Reading an antibody interface on ATPase P, one swap at a time

The target here is ATPase P from Paenibacillus, and the antibody covers a compact patch of it made of helix faces and the edge of a neighboring strand. The helices offer lysines, a glutamate and small alanines, while the strand adds another glutamate and a short stretch with exposed backbone. Most of the contact comes from the heavy chain, with the light chain at the margin. Every structure and outcome below is computed, inferred from how a structure prediction model rates the interface, and none is measured.

Target sequence: MENKEVKIAIDGMGCKSCVAKIEKAVASVQGAEGTVDFGEKTALITAQDNSSSDEALDAIRKLGYGVSVLA
Starting antibody, heavy and light variable domains: VH: EVQLVESGGGVVQPGGSLRLSCVASGFSLRGKFFNWVRQAPGKGLEWVAFVSSLIGYKYYAESVRGRFTISRDDSKNTVFLQMDSLRPEDTAIYYCAKEYVGFIDDRLVEGLDHWGQGTLVTVSS VL: QSALTQPASVSGSPGQSITISCTGTSSDVGAYDDLSWYRQHPGEAPKAIIFDVSRRPSGISNRFSGSKFGNTASLTISGLQAEDEADYYCAANGGDASVLFGGGTKVTVL

Here is the predicted structure of the unmutated complex.
Amino acid sequence: MENKEVKIAIDGMGCKSCVAKIEKAVASVQGAEGTVDFGEKTALITAQDNSSSDEALDAIRKLGYGVSVLA
Amino acid sequence: EVQLVESGGGVVQPGGSLRLSCVASGFSLRGKFFNWVRQAPGKGLEWVAFVSSLIGYKYYAESVRGRFTISRDDSKNTVFLQMDSLRPEDTAIYYCAKEYVGFIDDRLVEGLDHWGQGTLVTVSS
Amino acid sequence: QSALTQPASVSGSPGQSITISCTGTSSDVGAYDDLSWYRQHPGEAPKAIIFDVSRRPSGISNRFSGSKFGNTASLTISGLQAEDEADYYCAANGGDASVLFGGGTKVTVL
Repeated sequence: MENKEVKIAIDGMGCKSCVAKIEKAVASVQGAEGTVDFGEKTALITAQDNSSSDEALDAIRKLGYGVSVLA
Repeated sequence: EVQLVESGGGVVQPGGSLRLSCVASGFSLRGKFFNWVRQAPGKGLEWVAFVSSLIGYKYYAESVRGRFTISRDDSKNTVFLQMDSLRPEDTAIYYCAKEYVGFIDDRLVEGLDHWGQGTLVTVSS
Repeated sequence: QSALTQPASVSGSPGQSITISCTGTSSDVGAYDDLSWYRQHPGEAPKAIIFDVSRRPSGISNRFSGSKFGNTASLTISGLQAEDEADYYCAANGGDASVLFGGGTKVTVL
């Protein structure tokens, strides 16, 4: 099955240590993983389906960050 | 069975270099997070380095910053620690440890859930 | 010189309860619930026994319990057994992806 990719903007990411926390939150979701770009304040989420993708975005919000879908 | 096996330790003179390997089996490195933790003879545990899952963001204890480099090669299912400019105080057993991550009650729970057996590094004249 | 303060040793008789303290600061133990405990038998690698202050990983006896108040976390071992004789380390979130370890506590079963 082809993975879905979603690019997001992350609001509230103030330091590099946030990167590890955000990536861990996404990885806690079965079928999802994320790559954070600290300089752009964005992340690329790779997920097996829309449900896993939505759950990954919610995991980031649970940490207290704002999330906006870019593409 | 989840297993981590460290190798590459040995005896080296001050100023020398060693490269440690941590080979994972029973799971893929992809999407997982790894630390090196060391323990000097008769002493406690000291965190050394961390590597994140995909981009490979790397974090180091101040005592090793600039001398050690953590890396990963997911195609070989292996985490590395390159140790340069070694000092006698770097003498220790070096453990590779995998992080557990999961949400419980909307809180991200983390911890070092799997540890390798360790590999001994001795830095002496 | 460890970042977190633990007693060097604690002892008890079989069947008793013991408690190991782990004291940090408001910037680590007091700031985050990412607090864990590890047991290390002689000659072996550490093994996780508590995550997130009080949660036991699968396979860990309910004789182990954890708590935190202010800047001090506690590990309690009830029903002390010979196999509990080991070194115990606490670990806390350092706030920058680092892990802060306590100096370790040697538990002796008398």

Residues are numbered straight along each chain. In the starting antibody, heavy-chain F50 lies against target A20 and K24, heavy-chain R30 pairs with target E33, and heavy-chain E99 pairs with target K24. Each mutant below is compared with the parent sequence, meaning the best design so far.

The first mutant is heavy-chain G102K+D106Y. Both positions are in CDR-H3. G102 only grazes target S28, while D106 rests against target K62 and forms a salt bridge with it. The calculation sees essentially no difference, so the parent sequence stays as it was. Y106 gives up the charge pairing but still lies against K62, and that remaining contact may be what offsets the loss. K102 touches S28 as lightly as glycine did, and heavy-chain I55 loses its contact with target T35.

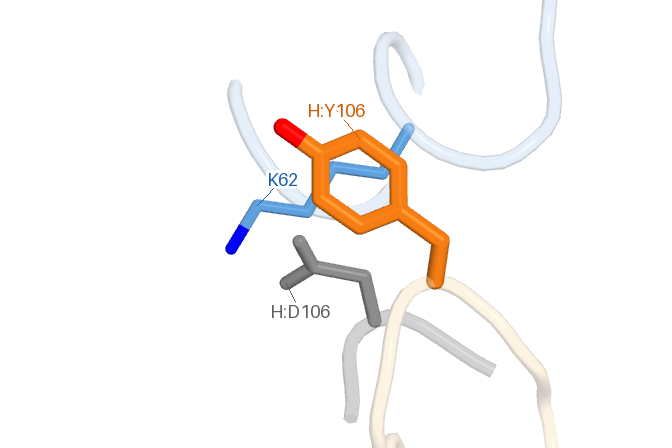
Heavy-chain D106Y beside target K62, with the old side chain in gray, the new one in orange and the target residue in blue. Dashes in these pictures mark polar contacts in a single prediction; the text counts only contacts that most of the models share.

Next comes heavy-chain F50K+L108F. F50, in CDR-H2, covers target A20 and K24; L108, in CDR-H3, sits against target K21, A25 and L63. This mutant is strongly disfavored by the calculation, and neither swap is kept. The model cannot place either new side chain with any certainty, so there are no new contacts to read. One likely problem is that K50 brings a positive charge to a spot next to K24, but the two swaps were made together and the blame can't be divided.

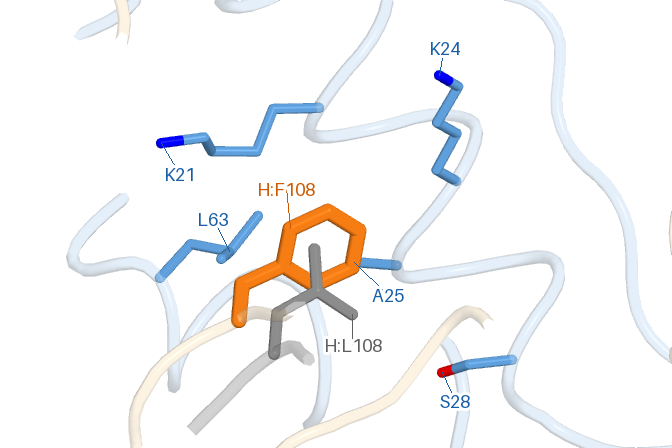
Heavy-chain L108F, shown with target K21, K24, A25, S28 and L63.

The next mutant is heavy-chain S28T+G102A. S28, in CDR-H1, has no lasting contact with the target, and G102 again only brushes target S28. The pair comes out ahead in the prediction, so T28 and A102 both join the parent sequence. Neither new side chain gains a real contact of its own. The one addition is elsewhere: the side chain of heavy-chain Y57 now hydrogen-bonds to the backbone of target V36. That may contribute, but the contacts don't show which swap matters.

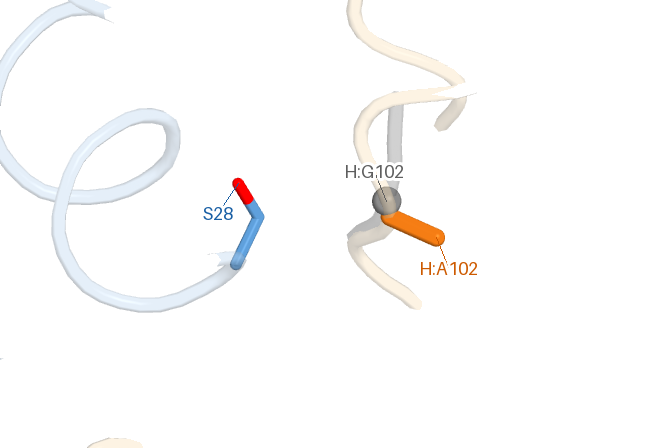
Heavy-chain G102A near target S28.

Now a light-chain change, G95V. G95 is in CDR-L3, and its backbone hydrogen-bonds to target S17. Predicted binding is about level with the parent sequence, which is kept. V95 makes the same backbone hydrogen bond, which a side-chain swap can leave intact, and this probably explains the small effect. Two other contacts disappear, heavy-chain L108 against target A25 and the salt bridge from light-chain D34 to target K21, with little apparent cost.

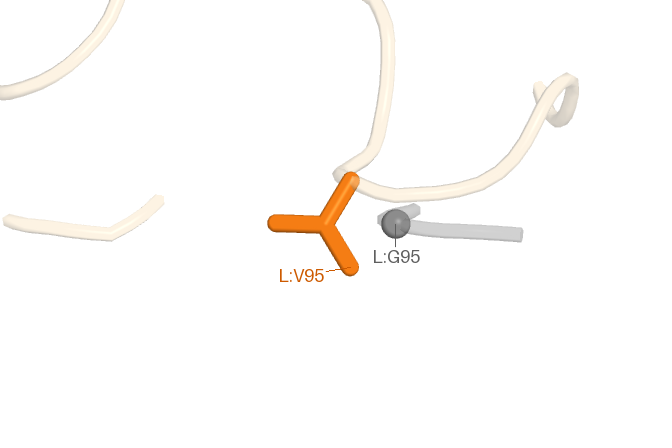
Light-chain G95V, with no target residue close enough to be drawn.

Heavy-chain L54Q+E99R follows. L54, in CDR-H2, lies against target E33, and E99, in CDR-H3, forms a salt bridge with target K24. Predicted binding is far weaker, and the parent sequence is unchanged. Again the model offers no dependable position for either new residue. Reversing the charge at 99 would set arginine against a lysine, a plausible source of repulsion, though Q54 changes at the same time and could share the responsibility.

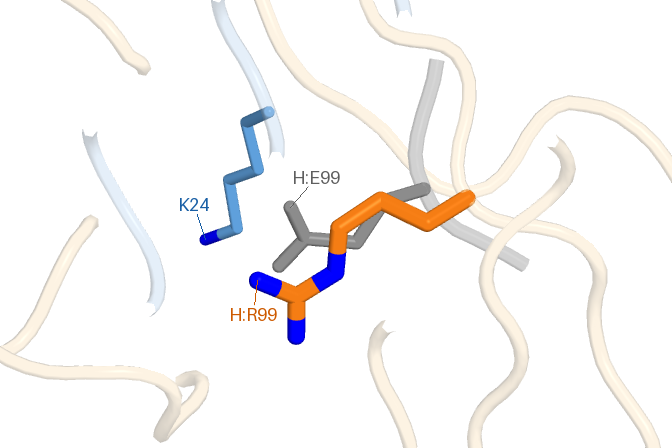
Heavy-chain E99R facing target K24.

The next mutant pairs heavy-chain G111A with light-chain A97V. G111, in CDR-H3, makes no lasting contact with the target; A97, in CDR-L3, just reaches target S17. The result is a near tie, and neither swap is carried forward. V97 does rest more fully against S17, as a larger side chain might, while the salt bridge between light-chain D34 and target K21 is lost. A small gain and a small loss may simply cancel here.

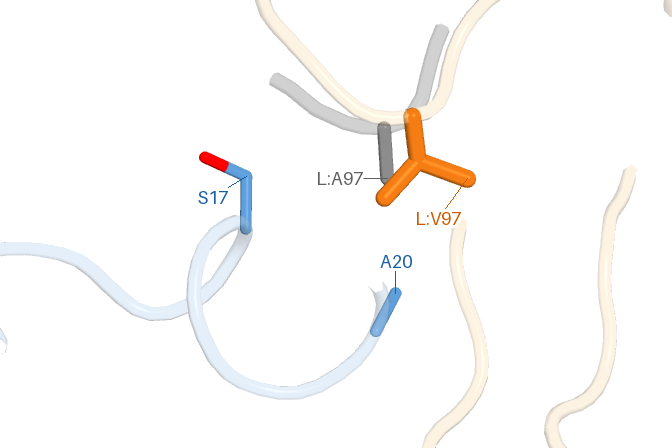
Light-chain A97V near target S17 and A20.

Heavy-chain I55S is a single swap in CDR-H2. I55 makes one greasy contact, with target T35. The mutant is strongly favored by the calculation, and S55 becomes part of the parent sequence. Serine hydrogen-bonds to target E23 through both its side chain and its backbone, and its side chain also bonds to the backbone of target V36. The backbones of heavy-chain S53 and L54 now reach E23 as well. A small polar residue likely suits this spot because it can satisfy the acidic E23, which isoleucine's side chain cannot.

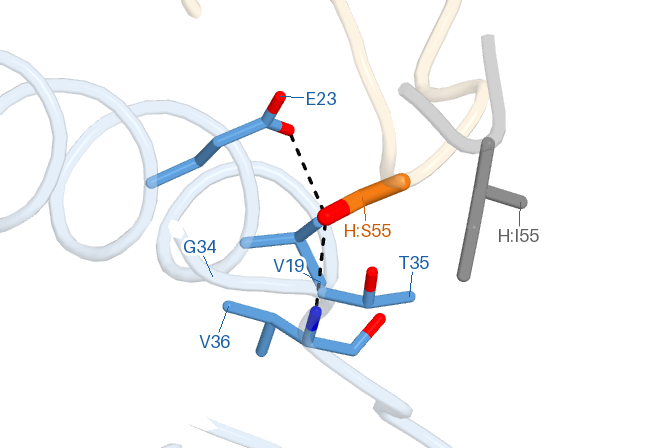
Heavy-chain I55S among target V19, E23, G34, T35 and V36.

Next are heavy-chain L29I and light-chain G94M. L29 is in CDR-H1 and G94 in CDR-L3, and neither has a lasting contact with the target. Together they are expected to enhance affinity, so I29 and M94 are both carried forward. The new side chains don't touch the target reliably either. The only recorded gain is heavy-chain L54 settling against target T35, so the contacts leave most of this improvement unexplained.

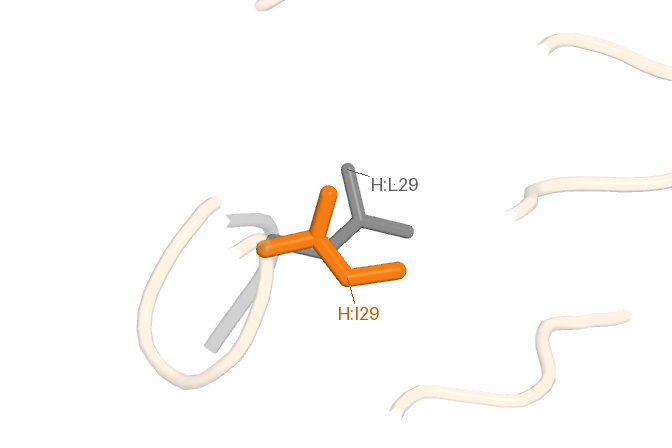
Heavy-chain L29I, with no target residue close enough to be drawn.

Heavy-chain S55I+A102G puts two earlier residues back. In the parent sequence S55 holds its hydrogen bonds to target E23 and the V36 backbone and also lies against V36, while A102 grazes target S28. The mutant falls far behind in the prediction, and S55 and A102 stay. I55 recovers only its contact with T35, and the backbone hydrogen bonds from heavy-chain S53 and L54 to E23 vanish. This fits the earlier single swap at 55, although A102G may add something of its own.

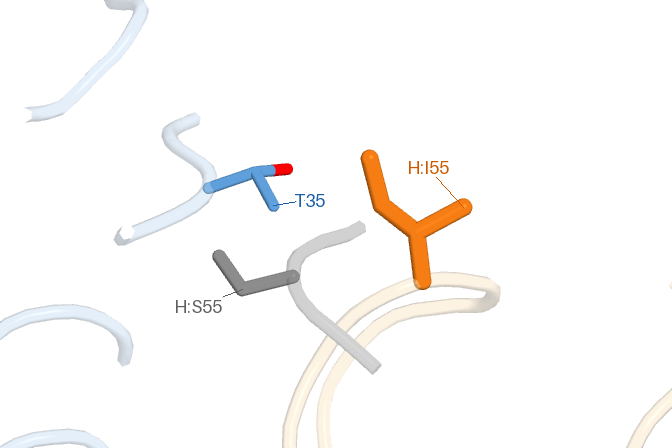
Heavy-chain S55I near target T35, with the old binder laid onto the new pose.

Then comes heavy-chain F50S+S53H, both in CDR-H2. F50 covers target A20 and K24, and the backbone of S53 hydrogen-bonds to target E23. The calculation disfavors this mutant by a wide margin, so the parent sequence stands. S50 no longer holds onto the target, and H53 merely skims target E33 without the bond to E23. Serine is probably too small to replace the phenylalanine's contact, but with two swaps the share of each is unknown.

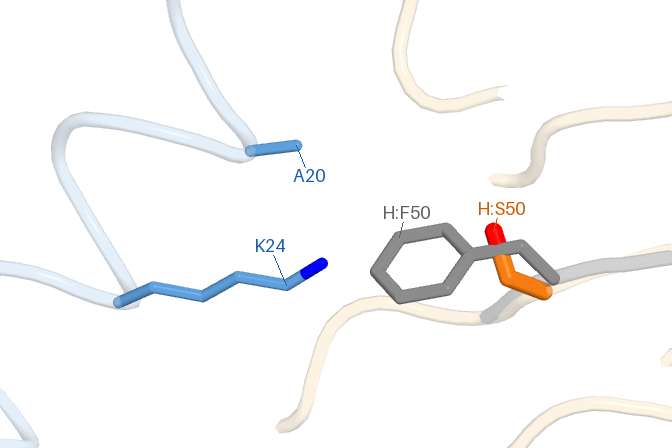
Heavy-chain F50S near target A20 and K24.

In heavy-chain G31T+L54V, G31 of CDR-H1 lightly touches target A27, while L54 lies against target E33 and T35 and bonds to E23 through its backbone. The mutant is expected to reduce affinity sharply, and it is set aside. V54 keeps the backbone bond to E23 but loses the contacts with E33 and T35, perhaps because valine is shorter than leucine. T31 adds only a faint touch on E33, and its part in the result can't be separated.

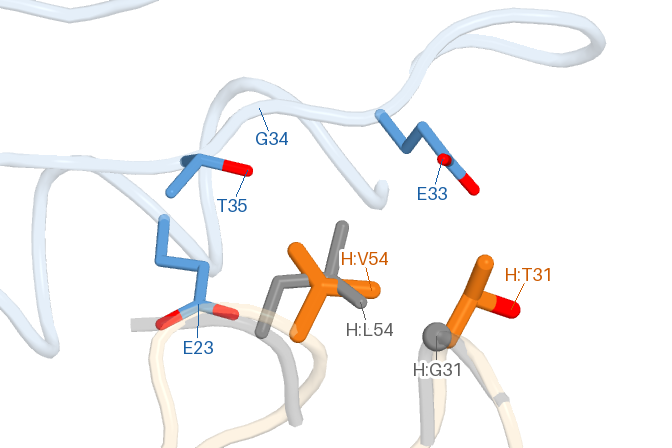
Heavy-chain L54V and G31T, with target E23, E33, G34 and T35.

Heavy-chain L54F+S55N changes two neighbors at once, L54 with its contacts to target E23, E33 and T35, and S55 with its hydrogen bonds to E23 and the V36 backbone. Predicted binding is much weaker, and both original residues remain. F54 still sits against T35 but gives up E33 and the backbone bond to E23, while N55 makes no lasting contact. Asparagine is polar too, so polarity alone doesn't seem to be enough at 55; its larger size may be the difference.

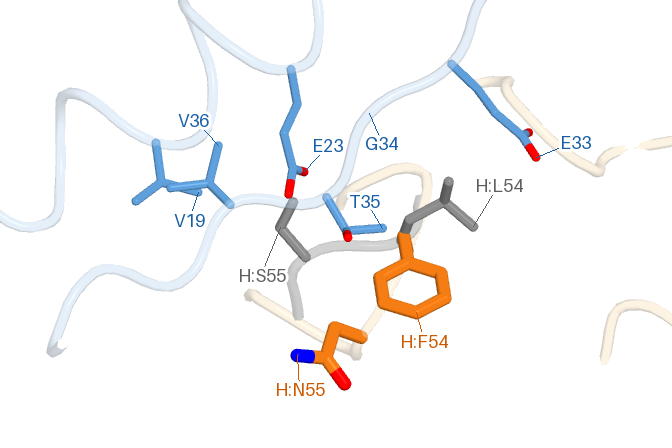
Heavy-chain L54F and S55N, with target V19, E23, E33, G34, T35 and V36.

Heavy-chain S52L stands alone. S52, in CDR-H2, hydrogen-bonds to target E23. The mutant comes out behind in the prediction, by a plain margin, and S52 stays. L52 does gain contact with target V19, A20 and E23, yet it can't replace the hydrogen bond, and heavy-chain F33 loses E23 while F50 loses A20. Greasy contact seems a poor trade for a polar one beside this acidic residue.

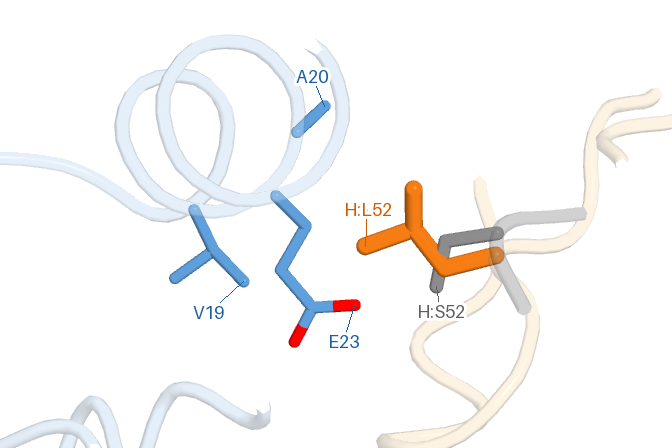
Heavy-chain S52L beside target V19, A20 and E23.

Heavy-chain R30S is also a single swap, in CDR-H1, where R30 forms a salt bridge with target E33. It is disfavored by the calculation, again plainly, so R30 stays. S30 barely reaches E33 and carries no charge to pair with it, which is the likely reason.

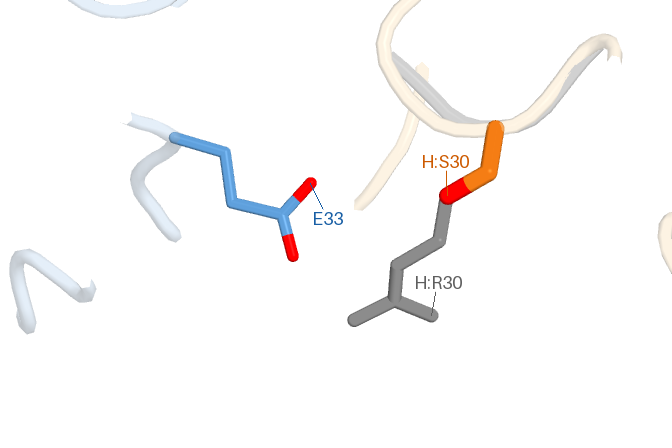
Heavy-chain R30S facing target E33.

Heavy-chain F50Y keeps an aromatic ring where F50 covers target A20 and K24. Even so, predicted binding is far weaker, and F50 is retained. Y50 still lies against both A20 and K24, so its own contacts don't explain the drop. Nearby, heavy-chain S55 loses V36 and Y57 loses S17 and A20. The added hydroxyl may be unwelcome at this position, but that is only a guess.

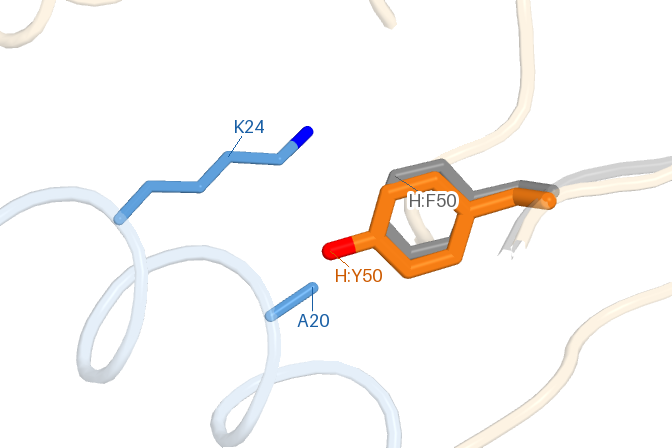
Heavy-chain F50Y over target A20 and K24.

The best design overall is therefore the starting antibody with heavy-chain S28T, L29I, I55S and G102A plus light-chain G94M. It is far ahead of the start in the prediction; whether it binds in reality is unknown.

Final antibody, heavy and light variable domains: VH: EVQLVESGGGVVQPGGSLRLSCVASGFTIRGKFFNWVRQAPGKGLEWVAFVSSLSGYKYYAESVRGRFTISRDDSKNTVFLQMDSLRPEDTAIYYCAKEYVAFIDDRLVEGLDHWGQGTLVTVSS VL: QSALTQPASVSGSPGQSITISCTGTSSDVGAYDDLSWYRQHPGEAPKAIIFDVSRRPSGISNRFSGSKFGNTASLTISGLQAEDEADYYCAANMGDASVLFGGGTKVTVL

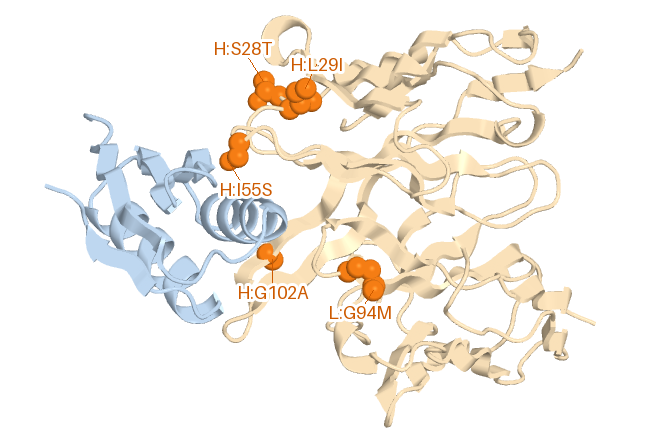
The whole final complex, target in pale blue and binder in pale orange, with the side chains that differ from the start as orange spheres.

What does this target want from a binder? Around target E23, the predictions favor small polar residues in CDR-H2. Serine at heavy-chain 55 has the clearest support, since it wins alone and both replacements, isoleucine and asparagine, fall far behind, though each came with a second swap. Serine at 52 also beats leucine in a clean comparison.

Over target A20 and K24, the predictions favor phenylalanine at heavy-chain 50. Tyrosine fails there by itself, and lysine and serine fail in pairs. Opposite target E33, they favor a positive charge at heavy-chain 30. Leucine at 54 looks best for E33 and T35, since glutamine, valine and phenylalanine all do much worse, but always alongside another swap. Glutamate at 99 makes sense against K24, although arginine there was never tested alone.

Some places look forgiving: heavy-chain 106, and light-chain 95 and 97, accept changes with little predicted effect. The gains that came with T28 and A102, and with I29 and M94, are real in the calculation but unassigned, so they are weak grounds for a rule. The things to avoid are greasy side chains that displace hydrogen bonds to E23, loss of the charge facing E33, and, more tentatively, new positive charge next to K24.